# Side-chain chemistry at a nanobody interface with a PadR domain

The site considered here asks a binder to cover hydrocarbon and satisfy polar groups within the same small area. On one helix, leucine and isoleucine side chains lie among glutamates and a glutamine, while neighbouring loops carry both acidic and basic residues. Burying such a surface strips water from groups that then need new partners.

The target was the N-terminal domain-containing PadR transcription regulator from Candidatus Campbellbacteria, of which the sequence may represent a single domain: MPIKNFLVLSILYSGQSKEVSEIYQILLLEYEIEISLSGLYVVINKMKKDKLIYSRYADGKKYVLTITQTGKEEFNETKKILEKVFSKIY

The starting binder was a nanobody (VHH): QVQLVESGGGLVQPGGRLRLSCAASGFTFSRALMQWYRQSPGTERELVAAIASKGGRTDYGDSVKGRFTISRDNAKTTVYLEMNSLKPEDTATYYCSAIFRNPTYWGRGTQVTVSS

Structure prediction before any mutation:
């Protein structure tokens, strides 16, 4: 899994929906990821095509992203691999 | 309960300066990503500035880069927007916003008017 996909899934993992702008600001400022807004849209569009996330129209005016069950499963699989990697380093 | 209270808005001449403050309460301020948005009548709300919870990293809208500075004081649970070289195009209602887990929290806004 690309690292940016993993980070987007982590932001959405609780099942709460988020606007693209919220995901962008979290990636840029909290995770310190170098990404353009257009670059984030490319990542998101591929993740939607791969059925890891979906979009919906919320509150009549906002498009929001939500994690799918497939997205949670792939996040958890990647998380388990990373946990094993870190446990072998220490 | 979450509260975000903006202050420091007003009328200022072009080329002038203002400092906005946003006093926050009801959440763990030091863990929140803080933002300033603005909106003029008939337009979409736009990002002005954002600052990481730890205070080191910032982002700015293209139209305000080099003129505005966001900062935060975690001891006072306050975020600031220093606005310099103000232009008529900066006239808007300015909103403080906090991202702390879910949901995003919003203030009531403060008016900034730049006019000769």
């Amino acid at each position: 899994m690309p690292i940016k996909n993993f980070l987007v899934l982590s932001i959405l993992y609780s099942g709460q929906s988020k606007e693209v702008s919220e995901i962008y600001q979290i990636l840029l400022l909290e995770y310190e990821i170098e990404i353009s807004l257009s670059g984030l849209y490319v990542v998101i569009n591929k993740m939607k095509k791969d059925k890891l996330i979906y979009s919906r129209y919320a509150d009549g005016k906002k498009y929001v992203l939500t994690i799918t069950q497939t997205g949670k499963e792939e996040f958890n699989e990647t998380k388990k691999i990373l946990e094993k990697v870190f446990s072998k380093i220490y | 309960q979450v509260q975000l209270v903006e202050s420091g808005g007003g009328l200022v001449q072009p080329g002038g300066r203002l400092r906005l403050s946003c006093a926050a309460s009801g959440f763990t301020f030091s863990r929140a990503l803080m933002q300033w948005y603005r909106q003029s009548p008939g337009t979409e709300r736009e990002l002005v500035a954002a600052i990481a919870s730890k205070g080191g990293r910032t982002d700015y809208g293209d139209s305000v880069k080099g003129r505005f500075t966001i900062s935060r004081d975690n001891a006072k649970t306050t975020v600031y927007l220093e606005m310099n070289s103000l232009k008529p195009e900066d006239t808007a209602t300015y909103y403080c916003s906090a991202i702390f887990r879910n949901p995003t929290y919003w203030g009531r806004g403060t008016q900034v008017t730049v006019s000769s």

All structures were predicted, and every statement about binding rests on computed assessments of their interfaces, not on measurement. Residues are numbered sequentially along each chain, without an antibody numbering scheme. A script chose the replacements, all in the binder, and each trial was built on and compared with the running best.

## 1. R31→N and D59→N

R31 in CDR1 had no steady contact with the target. D59 in CDR2 hydrogen-bonded to target Q25 and lay against L28. Predicted affinity increased with the two replacements, and both were kept.

N31 also stayed clear, while N59 preserved its predecessor's contacts and added target L29. A neutral amide may be easier to bury beside leucines than a carboxylate, although N31 could have contributed indirectly.

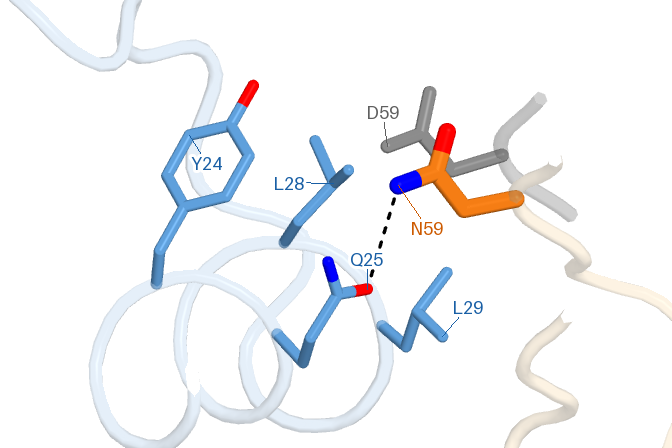
D59→N beside target Y24, Q25, L28 and L29, with the old side chain gray, the new one orange and target residues blue. Dashes in these pictures mark polar contacts in a single prediction; a bond that most other predictions lack is treated as absent in the text.

## 2. P103→R

P103 in CDR3 rested against Q16 in a target loop. Arginine here was expected to help, and it entered the running best.

R103 hydrogen-bonded to target S14. Elsewhere, binder Y37 gained a hydrogen bond to target S21, binder A50 met target Q25, and binder R57 bonded to the target's L29 backbone. Removing proline's backbone constraint may have let the whole binder settle differently.

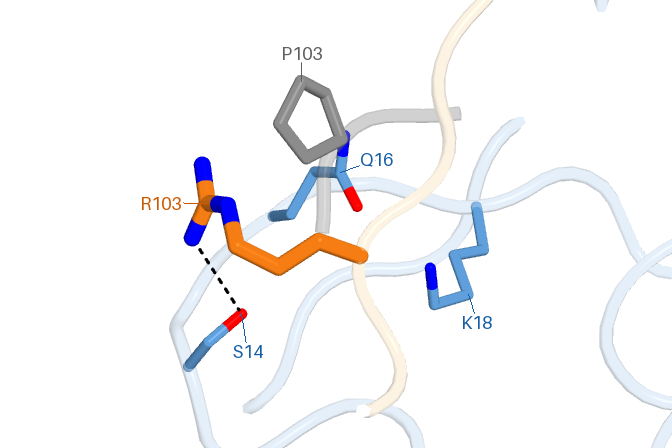
P103→R with target S14, Q16 and K18.

## 3. A50→V, R57→L and T104→K

In CDR2, A50 touched target Q25, while R57 engaged target L29 and formed a salt bridge with E32. T104 in CDR3 hydrogen-bonded to target K18 and E22 and, through its backbone, to Q16. Predicted affinity fell sharply, and the set was discarded.

No reliable binding arrangement emerged. Placing lysine beside target K18 could have caused repulsion, but the individual effects could not be separated.

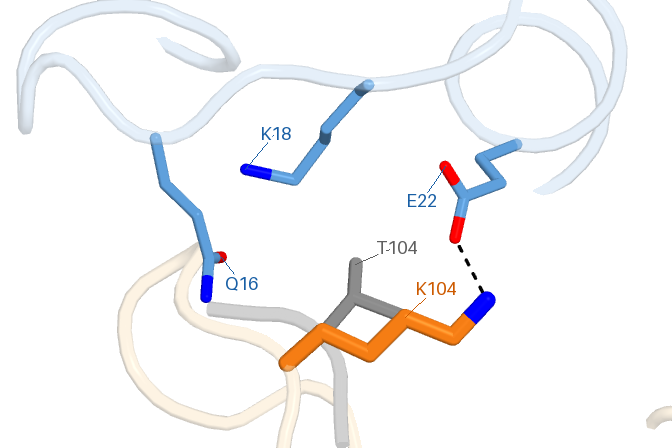
T104→K with target Q16, K18 and E22.

## 4. L33→I, A52→G and K54→R

L33 in CDR1 covered target Q25, I26, L29 and E30. In CDR2, A52 sat against target L29, and K54 had no consistent partner. Together the replacements were expected to hurt considerably, so none was retained.

R54 formed a salt bridge with target E32, but I33 lost Q25 and G52 only grazed L29 and E30. Binder Y37, L47 and A50 also lost contacts with the helix. The new ion pair probably could not offset looser packing.

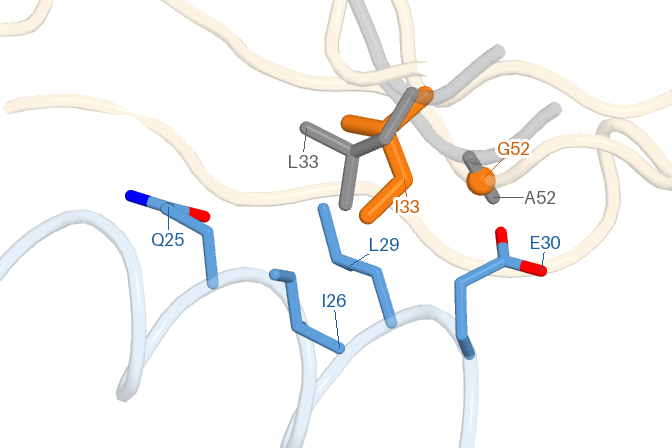
L33→I and A52→G with target Q25, I26, L29 and E30.

## 5. T58→S

T58 in CDR2 only brushed target L29. Serine left predicted affinity essentially unchanged, and threonine stayed.

S58 was equally peripheral. Binder R57 shifted its hydrogen bond from the target's L29 backbone to that of L28 and lost its salt bridge with E32, suggesting that this ion pair contributed little.

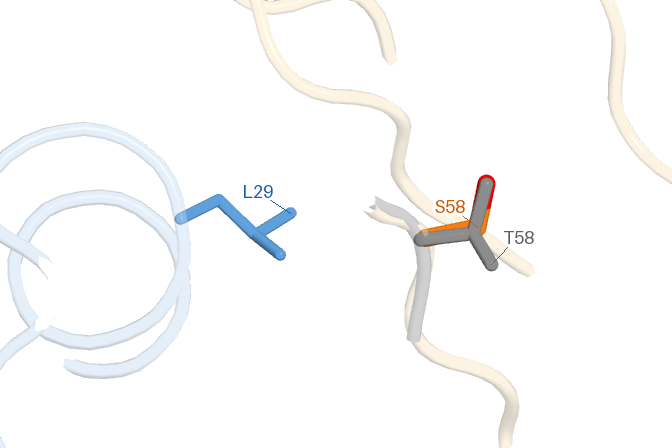
T58→S with target L29.

## 6. T104→S

Besides hydrogen-bonding to target Q16, K18 and E22, T104 pressed against E22. With serine, predicted affinity increased, giving a new running best.

S104 kept the hydrogen bonds without that packing. Binder Q35 now reached target Q25, while binder R57 let go of target L29. The hydroxyl appeared to be the useful group, and threonine's methyl may have crowded a polar niche.

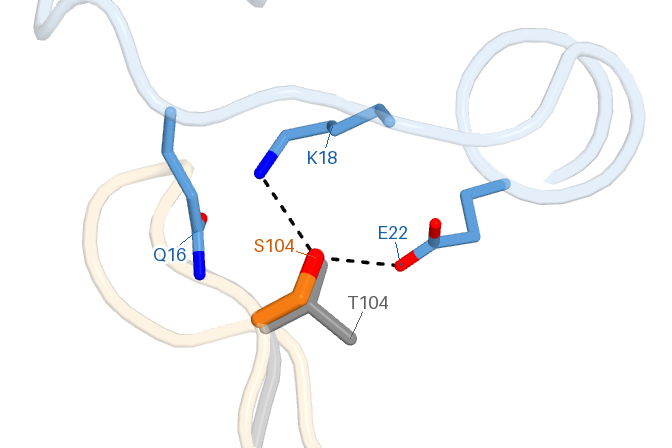
T104→S with target Q16, K18 and E22.

## 7. N59→D and N102→Y

N59 bonded to target Q25 and lay over L28 and L29. N102 in CDR3 touched target I11 and made a backbone hydrogen bond to K18. A large decrease in predicted affinity followed, and the pair was dropped.

Y102 added contacts with target S10, I26 and Y31, including a hydrogen bond to Y31. D59 lost target L29, and binder Q35 lost target Q25. The restored charge, the bulky ring or both may have outweighed the wider contact.

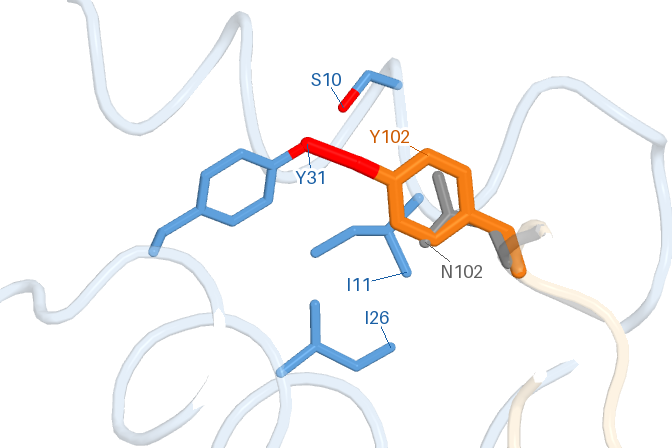
N102→Y with target S10, I11, I26 and Y31.

## 8. S53→K

S53 in CDR2 held target E30 through both its backbone and its side chain. Lysine was expected to hurt and was not adopted.

Despite its complementary charge, K53 found no stable partner, and binder L33, A52 and N59 each lost a helix contact. The glutamate seemed to require short, well-placed hydrogen bond donors, which a long, flexible cation could not supply.

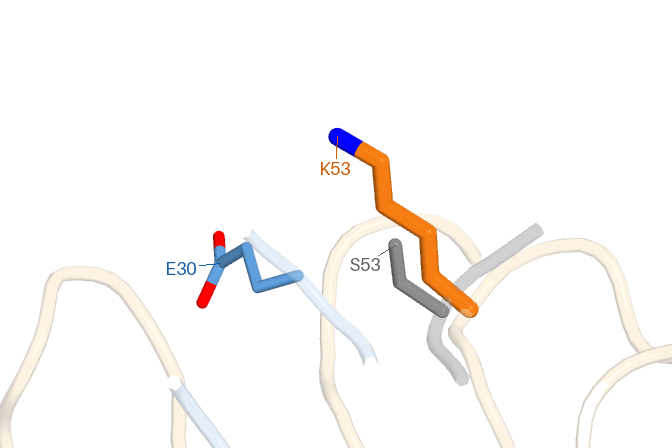
S53→K with target E30.

## 9. N59→F

The amide of N59 bonded to target Q25 beside L28 and L29. Phenylalanine lowered predicted affinity substantially, so asparagine remained.

F59 lay against target Y24, Q25 and L28 but could not make the hydrogen bond, and binder Q35 and Y37 lost packing contacts. Even next to leucines, this position apparently needed a compact polar group.

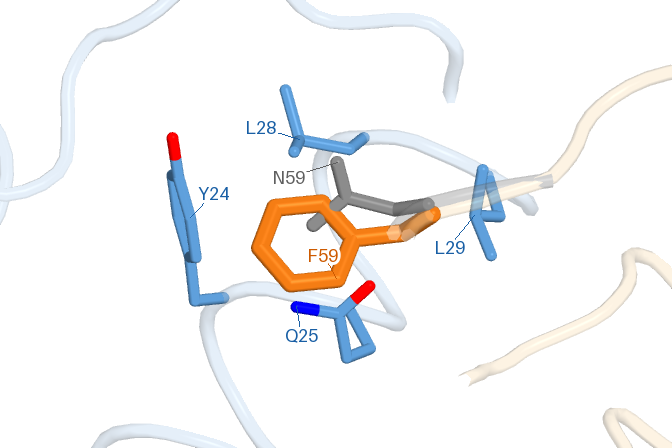
N59→F with target Y24, Q25, L28 and L29.

## 10. A52→I and S53→R

A52 contacted target L29, and S53 hydrogen-bonded to target E30. Predicted affinity decreased steeply, leaving the running best as it was.

I52 still touched target L29, and R53 exchanged the serine's hydrogen bonds for a salt bridge with E30. Binder R57 regained target L29, but binder L33 and Q35 lost helix contacts. Added bulk at either position may have pushed the surfaces apart.

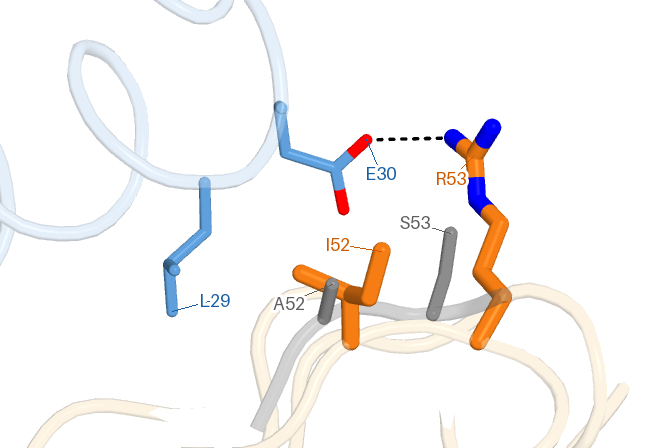
A52→I and S53→R with target L29 and E30.

## 11. R57→Q

R57 donated a hydrogen bond to the target's L28 backbone and lay alongside E32. Glutamine was expected neither to help nor to hurt, and was not carried forward.

Q57 retained only the contact with target E32. Neither the charge nor the backbone bond seemed important, perhaps because water competes for both at this edge.

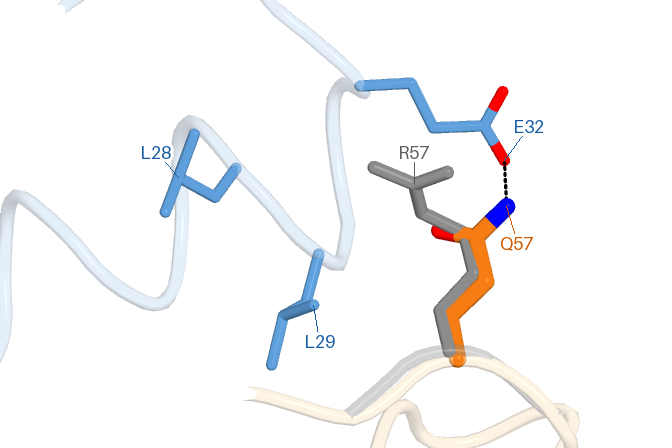
R57→Q with target L28, L29 and E32.

## 12. G55→T, N102→H and R103→L

G55 in CDR2 had no persistent contact. N102 touched target I11 and bonded through its backbone to K18, while R103 bonded to target S14. The combination increased predicted affinity and became the running best.

H102 kept the earlier contacts, packed against target S10 and Y31, and hydrogen-bonded to Y31 and the S10 backbone. T55 merely skimmed target L29 and E32, as L103 did S14, Q16 and K18. Histidine's compact polar ring offered the most plausible explanation, although it was not tested alone.

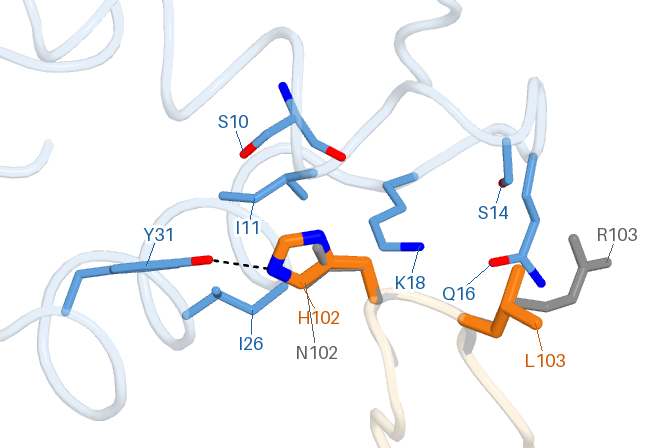
N102→H and R103→L with target S10, I11, S14, Q16, K18, I26 and Y31.

## 13. S53→F and L103→Y

S53 anchored target E30, whereas L103 lay only loosely near target S14, Q16 and K18. The two aromatic replacements were expected to hurt greatly and were set aside.

Y103 packed against target S14 and Q16, but F53 had no lasting contact. Binder H102 shifted from target S10 towards I26 and E30, and binder L33 and N59 lost helix contacts. Losing the serine's hydrogen bonds was a likely cause, consistent with trial 8.

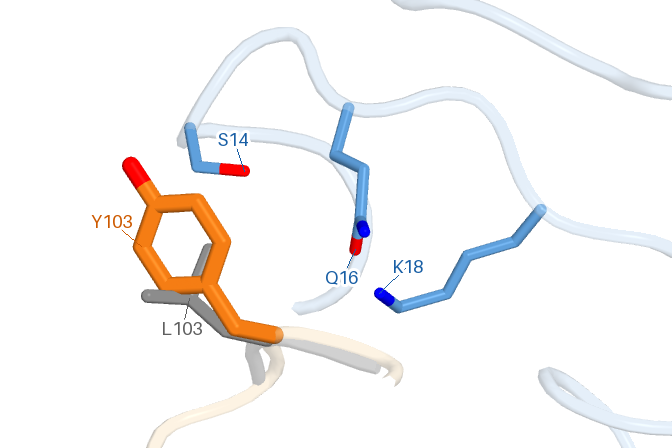
L103→Y with target S14, Q16 and K18.

## 14. A50→R, R57→E and L103→H

A50 lay against target Q25, R57 against target L29, and L103 at the fringe of the target loop. Predicted affinity dropped markedly, and none of the replacements was kept.

The complex could not be modelled with confidence. Arginine may not have fitted in alanine's space, and glutamate may have been repelled by target E32, but neither idea could be confirmed.

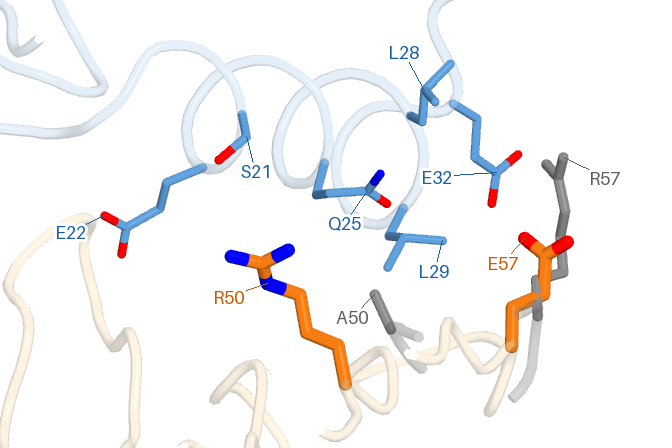
A50→R and R57→E with target S21, E22, Q25, L28, L29 and E32.

## 15. N59→D, H102→N and L103→R

N59 contacted target Q25, L28 and L29; H102 engaged target S10, I11, K18 and Y31; and L103 made only glancing contacts. Restoring the earlier residues decreased predicted affinity, so the running best stood.

D59 again lost target L29, N102 lost target Y31, and R103 did not recover its bond to target S14. These changes supported the value of N59 and H102 without isolating either.

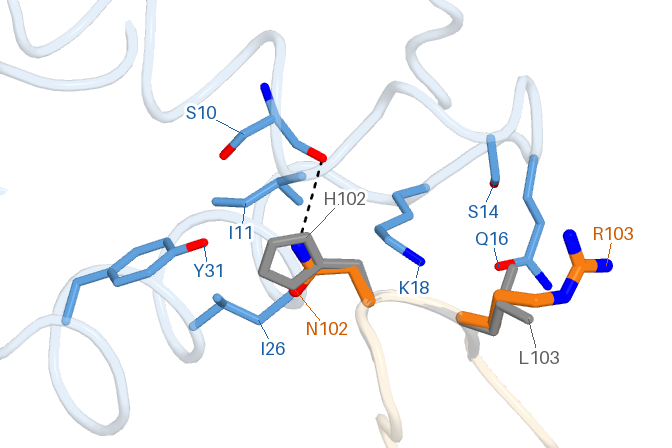
H102→N and L103→R with target S10, I11, S14, Q16, K18, I26 and Y31.

## 16. A52→T and S104→A

A52 touched target L29, while S104 bonded to target Q16, K18 and E22. This pair was expected to hurt severely and was not retained.

T52 still met target L29, but A104 kept only the backbone bond to Q16. Binder Y37 and A50 also lost helix contacts. Removing the hydroxyl probably left target K18 and E22 less well satisfied, though branching at position 52 may have added to the cost.

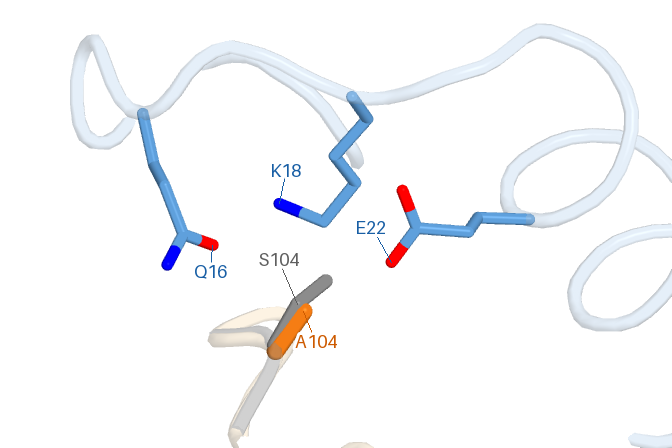
S104→A with target Q16, K18 and E22.

## 17. L33→Y and R57→L

L33 spanned target Q25, I26, L29 and E30, and R57 rested on target L29. The decrease in predicted affinity was large, and both replacements were discarded.

No dependable model of the complex resulted. Tyrosine may have been too big for this central position, although L57 was also present in trial 3 and could share the responsibility.

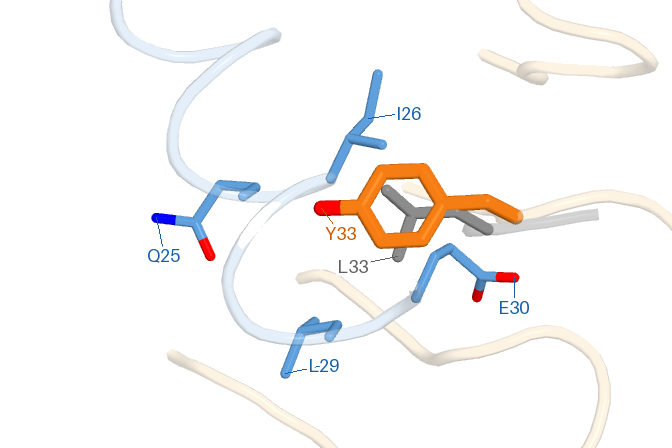
L33→Y with target Q25, I26, L29 and E30.

## 18. S104→N

S104 bonded to target K18 and E22 and, through its backbone, to Q16. Asparagine decreased predicted affinity strongly, so serine stayed.

N104 kept the bonds to target K18 and E22 but lost Q16, while binder Q35 and Y37 lost contacts with target Q25 and S21, respectively. The larger side chain probably displaced the backbone, in keeping with the preference for serine over threonine.

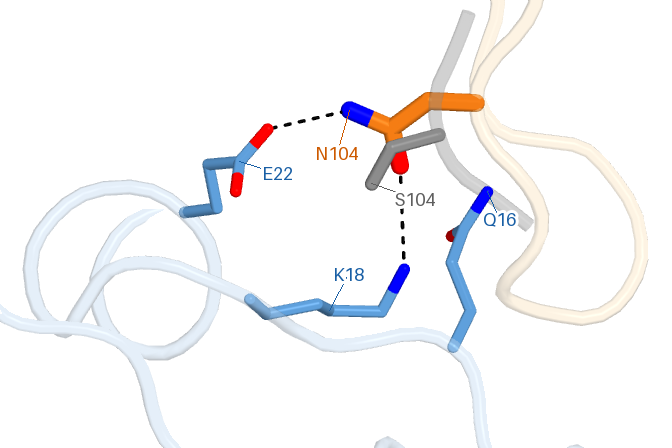
S104→N with target Q16, K18 and E22.

## 19. A52→S

A52 made a simple packing contact with target L29. With serine, predicted affinity was about the same, and alanine remained.

S52 preserved the packing and added hydrogen bonds to target E30 and the L29 backbone. Their benefit may have been cancelled by the cost of removing water from the hydroxyl.

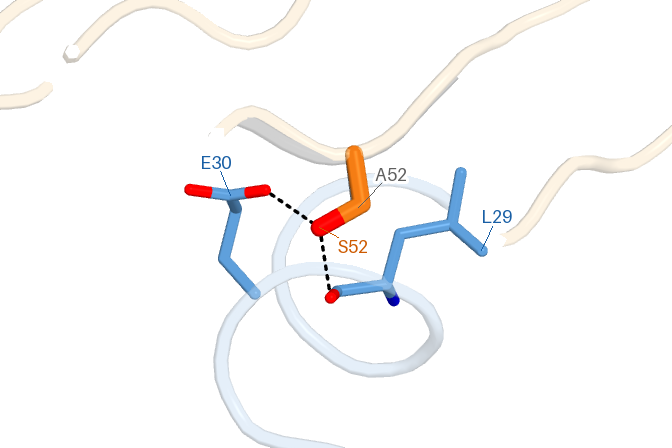
A52→S with target L29 and E30.

## The resulting design and the preferences of the site

The best design overall came from trial 12: QVQLVESGGGLVQPGGRLRLSCAASGFTFSNALMQWYRQSPGTERELVAAIASKTGRTNYGDSVKGRFTISRDNAKTTVYLEMNSLKPEDTATYYCSAIFRHLSYWGRGTQVTVSS

It differed from the start by R31→N, G55→T, D59→N, N102→H, P103→L and T104→S. Its predicted affinity was much higher, and its interface was modelled with confidence.

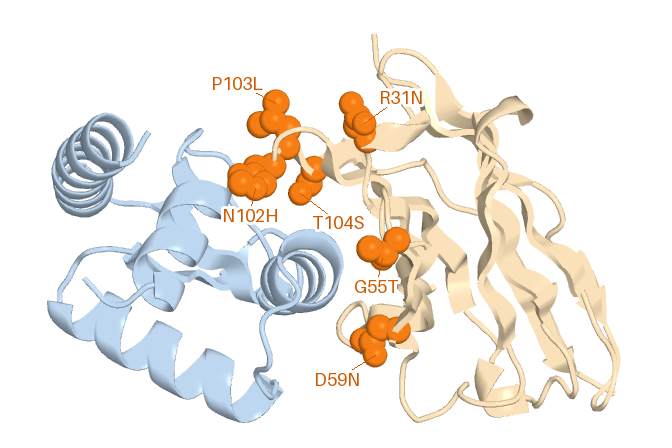
The final complex, with the target pale blue, the binder pale orange and side chains that differ from the start as orange spheres.

Against the target helix, the predictions favored leucine at binder position 33, alanine at 50, and alanine or serine at 52, although the alternatives at 33 and 50 appeared only in combinations. Binder Q35, Y37, L47 and I99 completed this surface but were never varied.

The polar anchors were best served by compact side chains: serine at binder position 53 for target E30, a neutral amide at 59 for target Q25, and serine at 104 for target Q16, K18 and E22. Histidine at 102 probably suited the patch formed by target S10, I11 and Y31. Binder position 57 tolerated glutamine and 58 serine, while 103 did better without proline.

The predictions argued against enlarging the side chains at binder positions 52, 53 and 104, placing an acid or an aromatic ring at 59, or trading close hydrogen bonds for salt bridges. They favored a snug fit with small, well-placed polar groups over additional contacts that disturbed the rest of the interface.